# Editing a nanobody against a DUF493 domain

The starting design was a 122-residue nanobody (VHH) aimed at a DUF493 domain-containing protein from a Lentisphaerota bacterium.

Target sequence: MQPFAIDEAEVYPATHHFRIIITAGSASRGAIEALLADFTVASPLQAGHASAGGRYQSLQVAVHLPCRADHLRLDQALRAIKGVRILL

Starting nanobody: QVQLQESGGGLVQAGGSLRLSCAKSGRSFGTNVVGWFRQAPGKEREFVAAISWDSGRTNYADSVKGRFTILRDKGMNTAYLQMNSLEPEDTAVYYCAALVLSDDGLELTFFWGQGTQVTVSS

In silico complex, binder last:
């Protein structure tokens, strides 16, 4: 039995998929794109489906994270950007 | 507090090149990312390129990949945007920006330069 398979969620490096809900038309997309220069992007930031009312926009990005510290740093930084409403 | 001063803008013919500079000064520990944004008349300010100050990793808008290169010189506290194969659609005011995390870790704030005009004639 190979116990290392049990720790896959804690094993870095890992690719994490972020879904980011922002206020539509805000400067938040540009801020996210600038922030991502500090990370290794596996799949580029792309718009997903907007809300039915058009007030919010979904963005998706996959980021290669070498360690837990970088994961937490990216998560915290994304949440700190004005206009980011939801981070999944 | 971070202060940014752009230079190097001007008028250039299509196919030409320009190099923008952004001198960073002031007391800003923890400036992680420096970048360039641009705004054409009647349009929203859009992302162009960014560089991680520590690692030197870069990110580019699709519209400029292969033509623009962002560089930084940590010793001179300066970022550069080398713009090659310029097209009339690149005409805009170009802004240097620094993305800085507040000391309490709760807010990312852009510090902006004054902007420099780039005009590409056909």
């Amino acid at each position: 039995m190979q116990p290392f398979a049990i720790d896959e969620a804690e094993v870095y490096p890992a690719t994490h998929h972020f879904r980011i809900i922002i206020t539509a038309g805000s400067a938040s997309r540009g801020a996210i794109e600038a922030l991502l220069a500090d990370f290794t992007v596996a799949s580029p930031l792309q718009a997903g489906h907007a809300s039915a009312g058009g007030r919010y926009q979904s963005l998706q990005v996959a980021v290669h994270l070498p360690c837990r510290a970088d994961h937490l740093r990216l998560d915290q930084a994304l949440r700190a950007i004005k206009g980011v409403r939801i981070l999944l | 507090q971070v202060q940014l001063q752009e230079s190097g803008g001007g008028l250039v013919q299509a196919g030409g090149s320009l190099r923008l500079s952004c001198a960073k000064s002031g007391r800003s520990f923890g400036t992680n990312v420096v970048g360039w944004f641009r705004q054409a008349p009647g349009k929203e300010r859009e992302f162009v390129a960014a560089i991680s100050w520590d690692s030197g990793r870069t990110n580019y808008a699709d519209s400029v990949k292969g033509r623009f290169t962002i560089l930084r010189d940590k010793g001179m506290n300066t970022a550069y945007l080398q713009m090659n194969s310029l097209e009339p659609e690149d005409t805009a005011v170009y802004y240097c920006a620094a993305l800085v995390l507040s000391d309490d870790g709760l807010e990312l704030t852009f510090f902006w330069g004054q902007g420099t005009q780039v005009t590409v004639s056909s």

Residues are numbered sequentially along each chain, not by an antibody scheme. All structures and binding outcomes here came from computer prediction rather than measurement.

The nanobody sat along the target helix spanning Gly30 to Asp38. Its Val33 (CDR1), Ala50 (CDR2) and framework residues Phe37 and Phe47 gathered around the target's Ala34. From CDR2, Ser52 hydrogen-bonded to the target's Asp38, and Asn59 to the backbone of its Glu33. In CDR3, Leu99 and Phe110 covered the target's Leu35 and Ala31, while Leu108 reached a second patch around Ala77, Ala80 and Ile81.

Each variant was built on the baseline, meaning the best design up to that point.

## 1. W53L/D103R

Neither Trp53 in CDR2 nor Asp103 in CDR3 had a lasting contact with the target. When W53L/D103R was modeled, the complex was greatly stabilized, and this variant became the baseline.

The new residues made no steady contacts either, but the binder's Thr31 gained a hydrogen bond to the target's Asp38. Altered loop shape or charge may have helped, though neither edit can be credited alone.

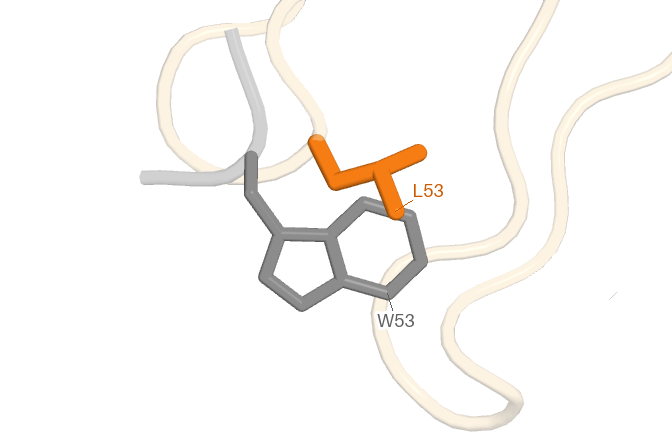
W53L, with no target residue close enough to draw; close-ups show old side chains in gray, new ones in orange and target residues in blue. Each close-up shows one of several predicted models, with close polar atoms joined by dashes; the text counts only contacts that most of the models share.

## 2. V33I/L99K

The binder's Val33 rested on the target's Ala34, and Leu99 on Ala34 and Leu35. With V33I/L99K, the complex was predicted to form much less readily.

The model found no reliable pose. Burying a charged lysine against nonpolar residues was probably costly, and isoleucine may have added crowding.

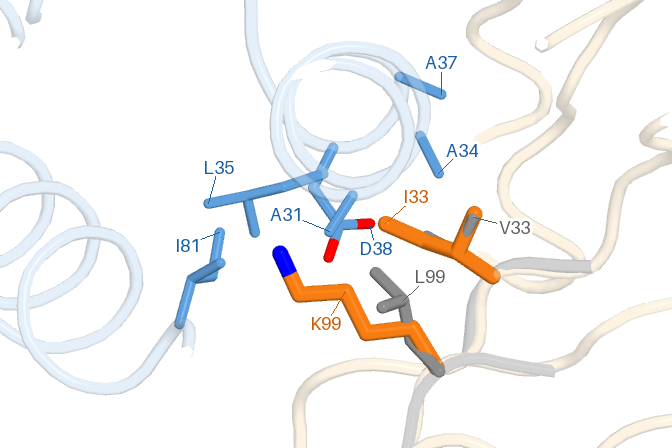
V33I/L99K laid onto the earlier pose, near the target's Ala34, Leu35 and Asp38.

## 3. S55L/T58M

Ser55 and Thr58, both in CDR2, only grazed the target's Ala37. Against the target, the S55L/T58M form was predicted to perform far worse than the baseline.

Leu55 leaned on the target's Asp38, while Met58 found no steady partner. A greasy side chain beside a carboxylate could hinder its hydration, so the added contact was not necessarily useful.

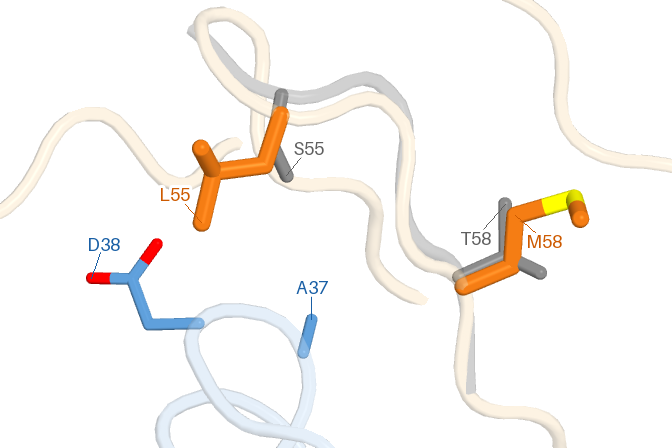
S55L/T58M with the target's Ala37 and Asp38.

## 4. I51M/F110M

Ile51 in CDR2 brushed the target's Ala37, and Phe110 covered Gly30, Ala31 and Ala34. When I51M/F110M was modeled, the complex was destabilized.

Met51 remained marginal, and Met110 kept the target's Gly30 and Ala31 but lost Ala34. The binder's Ser52 now packed against Asp38, but its Thr31 lost the hydrogen bond there and its Phe47 left Ala34. Those losses may explain the decline.

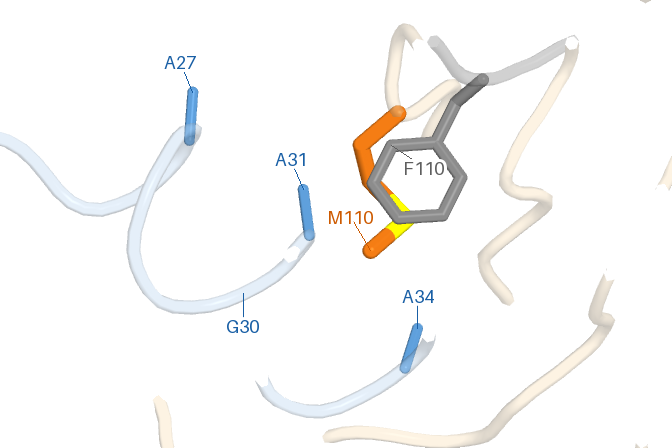
F110M with the target's Gly30, Ala31 and Ala34.

## 5. S52N

The binder's Ser52 hydrogen-bonded to the target's Asp38. After S52N, the complex was expected to form less readily.

Asn52 made that bond too, so the contacts do not explain the result. Perhaps the longer amide fitted the space less comfortably than a hydroxyl.

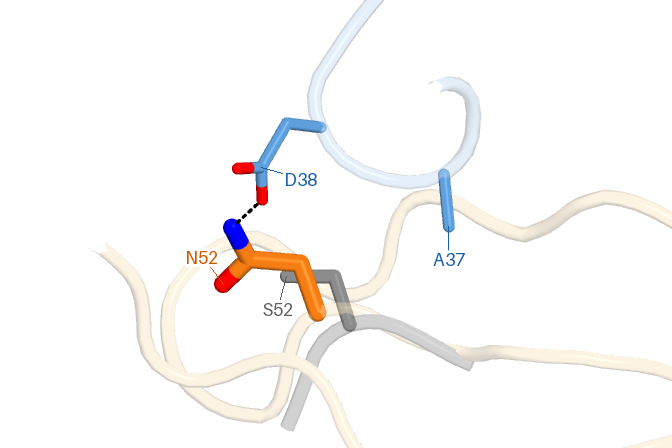
S52N with the target's Ala37 and Asp38.

## 6. A50N/L106I

The binder's Ala50 lay against the target's Ala34, while Leu106 in CDR3 skimmed Ala80. The A50N/L106I form fared far worse than the baseline in the prediction.

No dependable pose emerged. Asparagine probably brought too much bulk and polarity to a close alanine-to-alanine contact, although the CDR3 edit could have contributed.

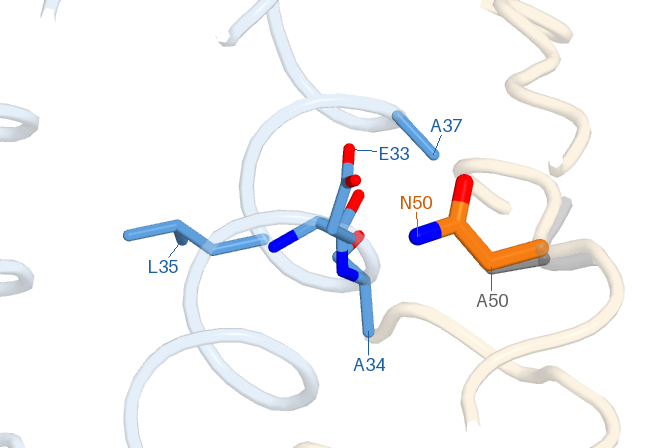
A50N laid onto the earlier pose, near the target's Glu33, Ala34 and Ala37.

## 7. S28T

Ser28 in CDR1 had no persistent contact with the target. When S28T was modeled, the complex was stabilized, and the edit was carried forward.

Thr28 also stayed off the target, leaving the gain unexplained by contacts. Its branched side chain may have steadied the loop that holds the binder's Thr31.

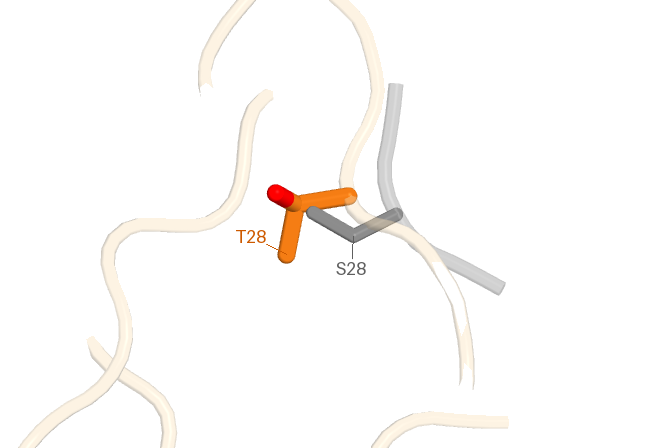
S28T, with no target residue near enough to draw.

## 8. V33A/L99W

The binder's Val33 now touched the target's Ala34 and Asp38, and Leu99 touched Leu35. With V33A/L99W, the complex was predicted to form far less readily.

The binder could not be placed with confidence. Alanine may have left a gap, while tryptophan may have been too large to lie against the helix.

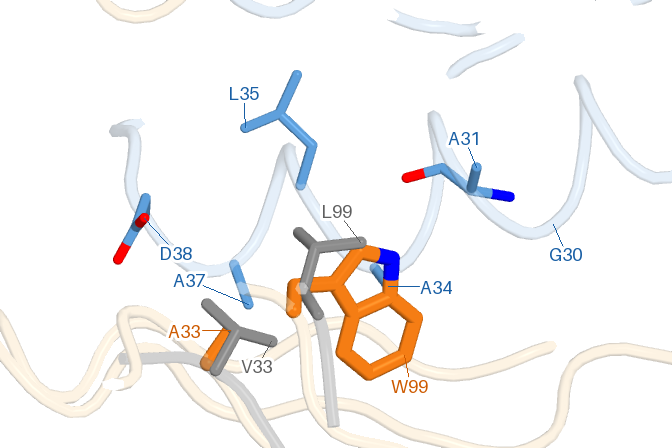
V33A/L99W laid onto the earlier pose, near the target's Ala34, Leu35 and Asp38.

## 9. L108Y/F110Y

The binder's Leu108 nestled among the target's Leu35, Ala77, Ala80 and Ile81, with a backbone-to-backbone hydrogen bond to Ala80. Phe110 lay on the target's Ala31 and Ala34. The L108Y/F110Y form was computed to perform much worse than the baseline.

No convincing pose remained. Both edits added size and a hydroxyl at largely nonpolar sites, which probably lacked room for at least one tyrosine.

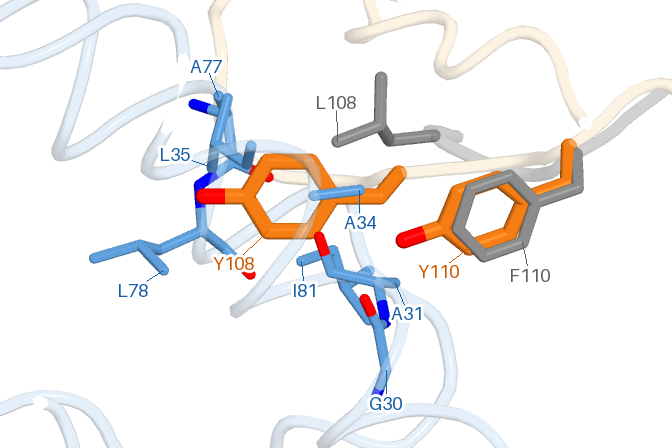
L108Y/F110Y laid onto the earlier pose, near the target's Ala31, Leu35, Ala77 and Ile81.

## 10. V33F/L106M

The binder's Val33 packed against the target's Ala34 and Asp38, while Leu106 hardly reached Ala80. When V33F/L106M was modeled, the complex was severely destabilized.

The pose became uncertain. A phenyl ring at this central position plausibly crowded the helix, though its effect cannot be separated from that of methionine.

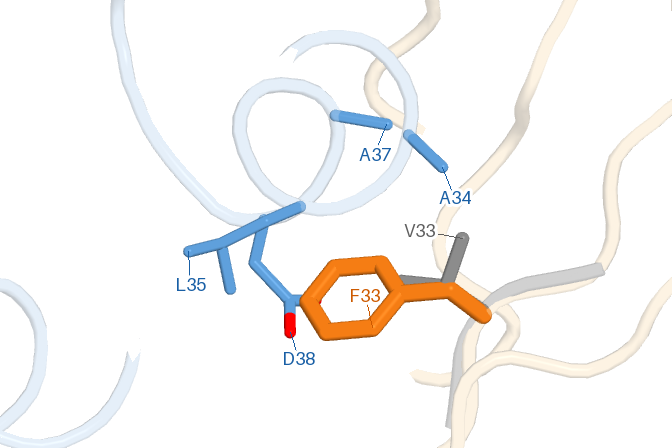
V33F laid onto the earlier pose, near the target's Ala34, Ala37 and Asp38.

## 11. S52L

The binder's Ser52 still donated a hydrogen bond to the target's Asp38. After S52L, the complex was expected to form much less readily.

The nanobody adopted a different pose, with Leu52 against the target's Leu88. Leucine cannot offer that hydrogen bond and, like asparagine, is larger than serine, so both size and polarity probably mattered.

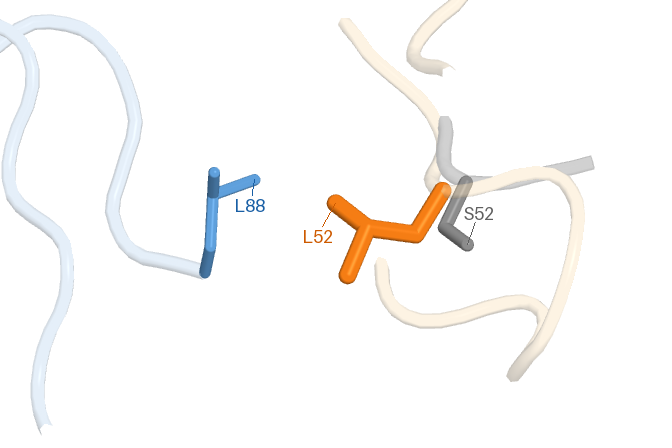
S52L with the target's Leu88, showing the old binder laid onto the new pose.

## 12. S55V/V100R

The binder's Ser55 lightly touched the target's Ala37, and Val100 in CDR3 had no steady partner. The S55V/V100R form was predicted to perform far worse than the baseline.

Neither new residue settled on the target, although the binder's Ser52 gained packing against Asp38. The contacts offer little explanation, and either edit might have disturbed its loop.

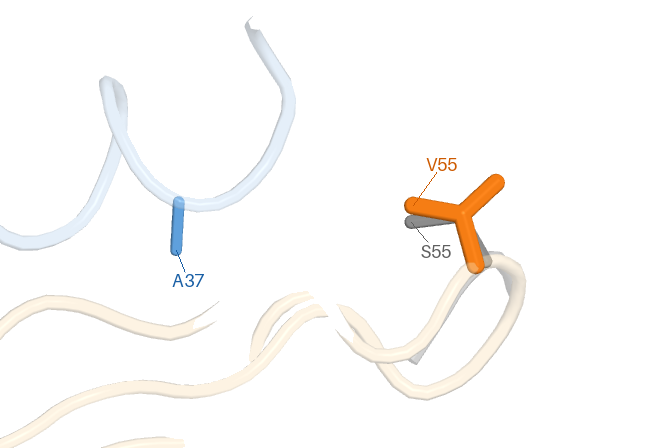
S55V with the target's Ala37.

## 13. L108T/F110L

The binder's Leu108 spanned the target's Leu35, Ala77, Ala80 and Ile81, and Phe110 covered Ala31 and Ala34. When L108T/F110L was modeled, the complex was stabilized, making this the new baseline.

Thr108 gave up Leu35 but hydrogen-bonded to the backbone of the target's Ala77, while keeping the backbone bond to Ala80 and packing on Ala80 and Ile81. Leu110 retained only Ala31. The binder's Val33 shifted from Asp38 to Ala37, and its Phe47 and Ala50 eased off Ala34. A hydroxyl satisfying a backbone group near a helix end may have outweighed the lost packing, but the edits were not tested singly.

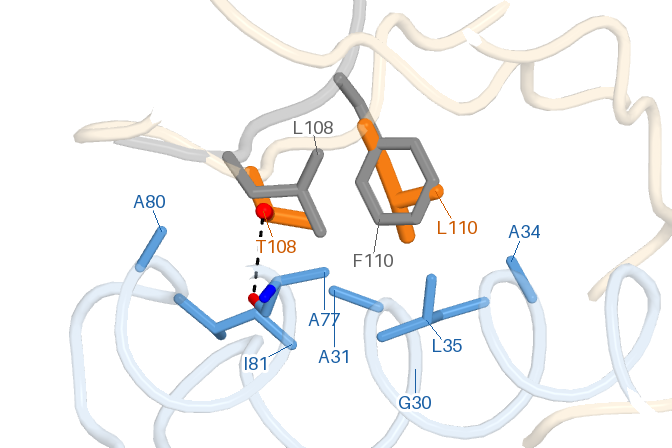
L108T/F110L with the target's Ala31, Ala77, Ala80 and Ile81.

## 14. A50L/G105H

The binder's Ala50 now just brushed the target's Ala34 and Ala37, while Gly105 in CDR3 skimmed Gln76 and Ala80. With A50L/G105H, the complex was predicted to form far less readily.

The model gave no trustworthy pose. Leucine, like asparagine earlier, may have overfilled position 50. Replacing glycine could also have restricted the CDR3 backbone.

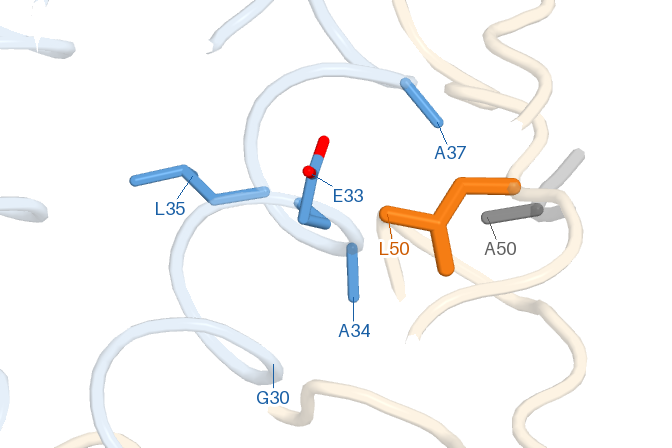
A50L laid onto the earlier pose, near the target's Glu33, Ala34 and Ala37.

## 15. S52N/T108L

By now the binder's Ser52 only grazed the target's Ala37 and Asp38. Thr108 hydrogen-bonded to the backbones of the target's Ala77 and Ala80 and packed against Ala80 and Ile81. The S52N/T108L form performed worse than the baseline in the model.

Asn52 bonded to Asp38, and Leu108 kept the Ala80 and Ile81 contacts but replaced the Ala77 hydrogen bond with packing. The binder's Ala50 regained Ala34, while its Val33 lost Ala37. Losing threonine's hydroxyl may have hurt, but S52N had already been unfavorable alone.

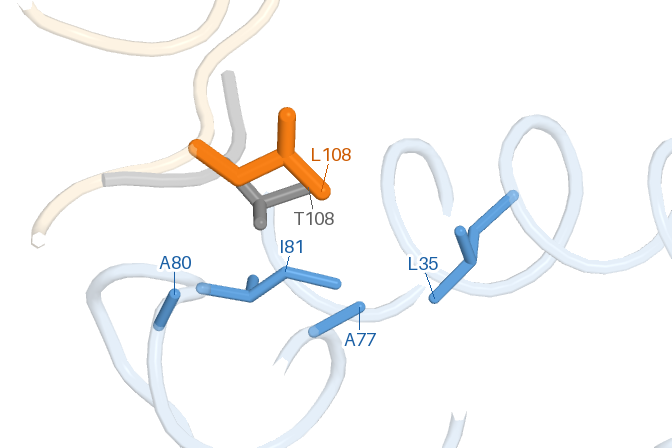
T108L with the target's Ala77, Ala80 and Ile81.

## 16. T31A

Thr31 in CDR1 hydrogen-bonded to the target's Asp38. When T31A was modeled, the complex was strongly destabilized.

The new alanine made no lasting contact. The binder's Ser52 took up a bond to Asp38, but its Val33 lost the target's Ala37 and its Asn59 lost a hydrogen bond to Glu33. Threonine's hydroxyl therefore seemed to help position the wider interface.

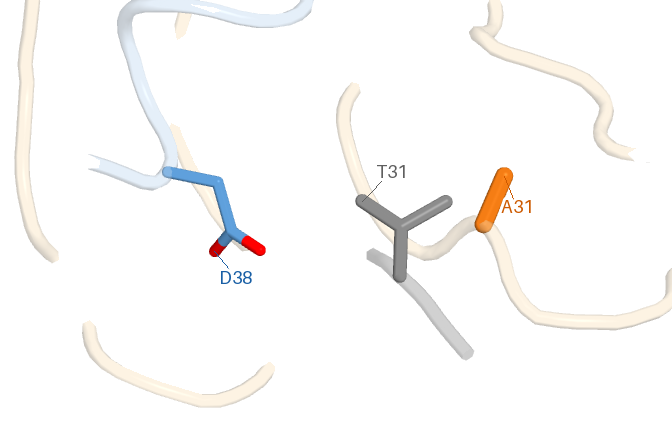
T31A with the target's Asp38.

## 17. L110K

The binder's Leu110 rested on the target's Ala31. After L110K, the complex was expected to form much less readily.

No well-defined pose was found. Lysine probably brought an uncompensated charge to a nonpolar patch, and the target's nearby Arg29 may have added repulsion.

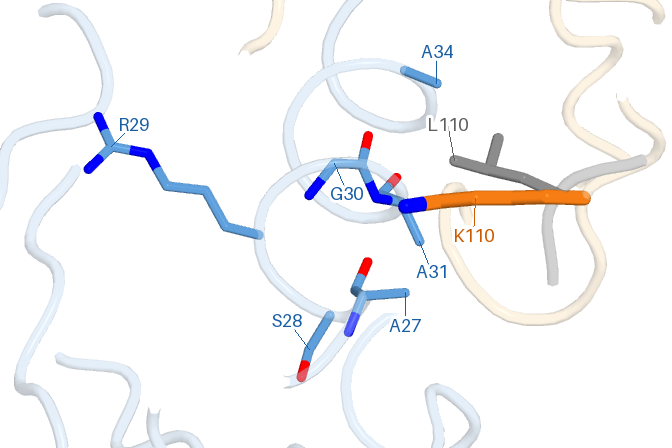
L110K laid onto the earlier pose, near the target's Arg29, Gly30 and Ala31.

## What this target wants

The best design was variant 13, carrying S28T/W53L/D103R/L108T/F110L. Its interface was modeled with confidence, and its predicted binding was far better than the start's.

Final nanobody: QVQLQESGGGLVQAGGSLRLSCAKSGRTFGTNVVGWFRQAPGKEREFVAAISLDSGRTNYADSVKGRFTILRDKGMNTAYLQMNSLEPEDTAVYYCAALVLSRDGLETTLFWGQGTQVTVSS

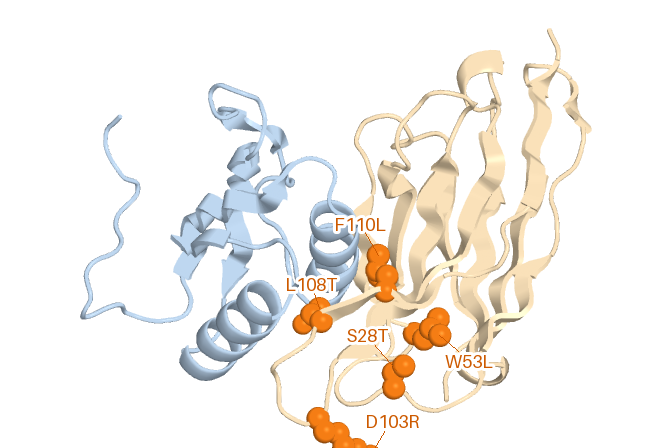
The whole final complex, with the target pale blue, the binder pale orange and side chains that differ from the start as orange spheres.

The predictions favored a close, nonpolar fit along the target's alanine-rich helix. The binder's Val33 covered Ala34 and Ala37, Leu99 covered Ala34 and Leu35, and Leu110 covered Ala31, with framework Phe37 and Phe47 against Gly30 and Glu33. Modest hydrophobic side chains suited positions 33, 99 and 110, with a small alanine at 50.

Around that core, they favored well-placed hydrogen bonds. The binder's Thr31, bonded to the target's Asp38, had the clearest support, and serine was preferred at 52. Thr108 held the backbone of the target's Ala77 and Ala80. The binder's Asn59 bonded to Glu33, and its Arg57 to Thr40 and the Asp38 backbone, though neither was edited.

The predictions argued against lysine at binder position 110 and against asparagine or leucine at 52. Paired edits also cautioned against extra bulk at 33 or 50, lysine or tryptophan at 99, tyrosines at 108 and 110, and hydrophobic residues at 55. Where bulk was added to the core, the models consistently preferred the more compact baseline.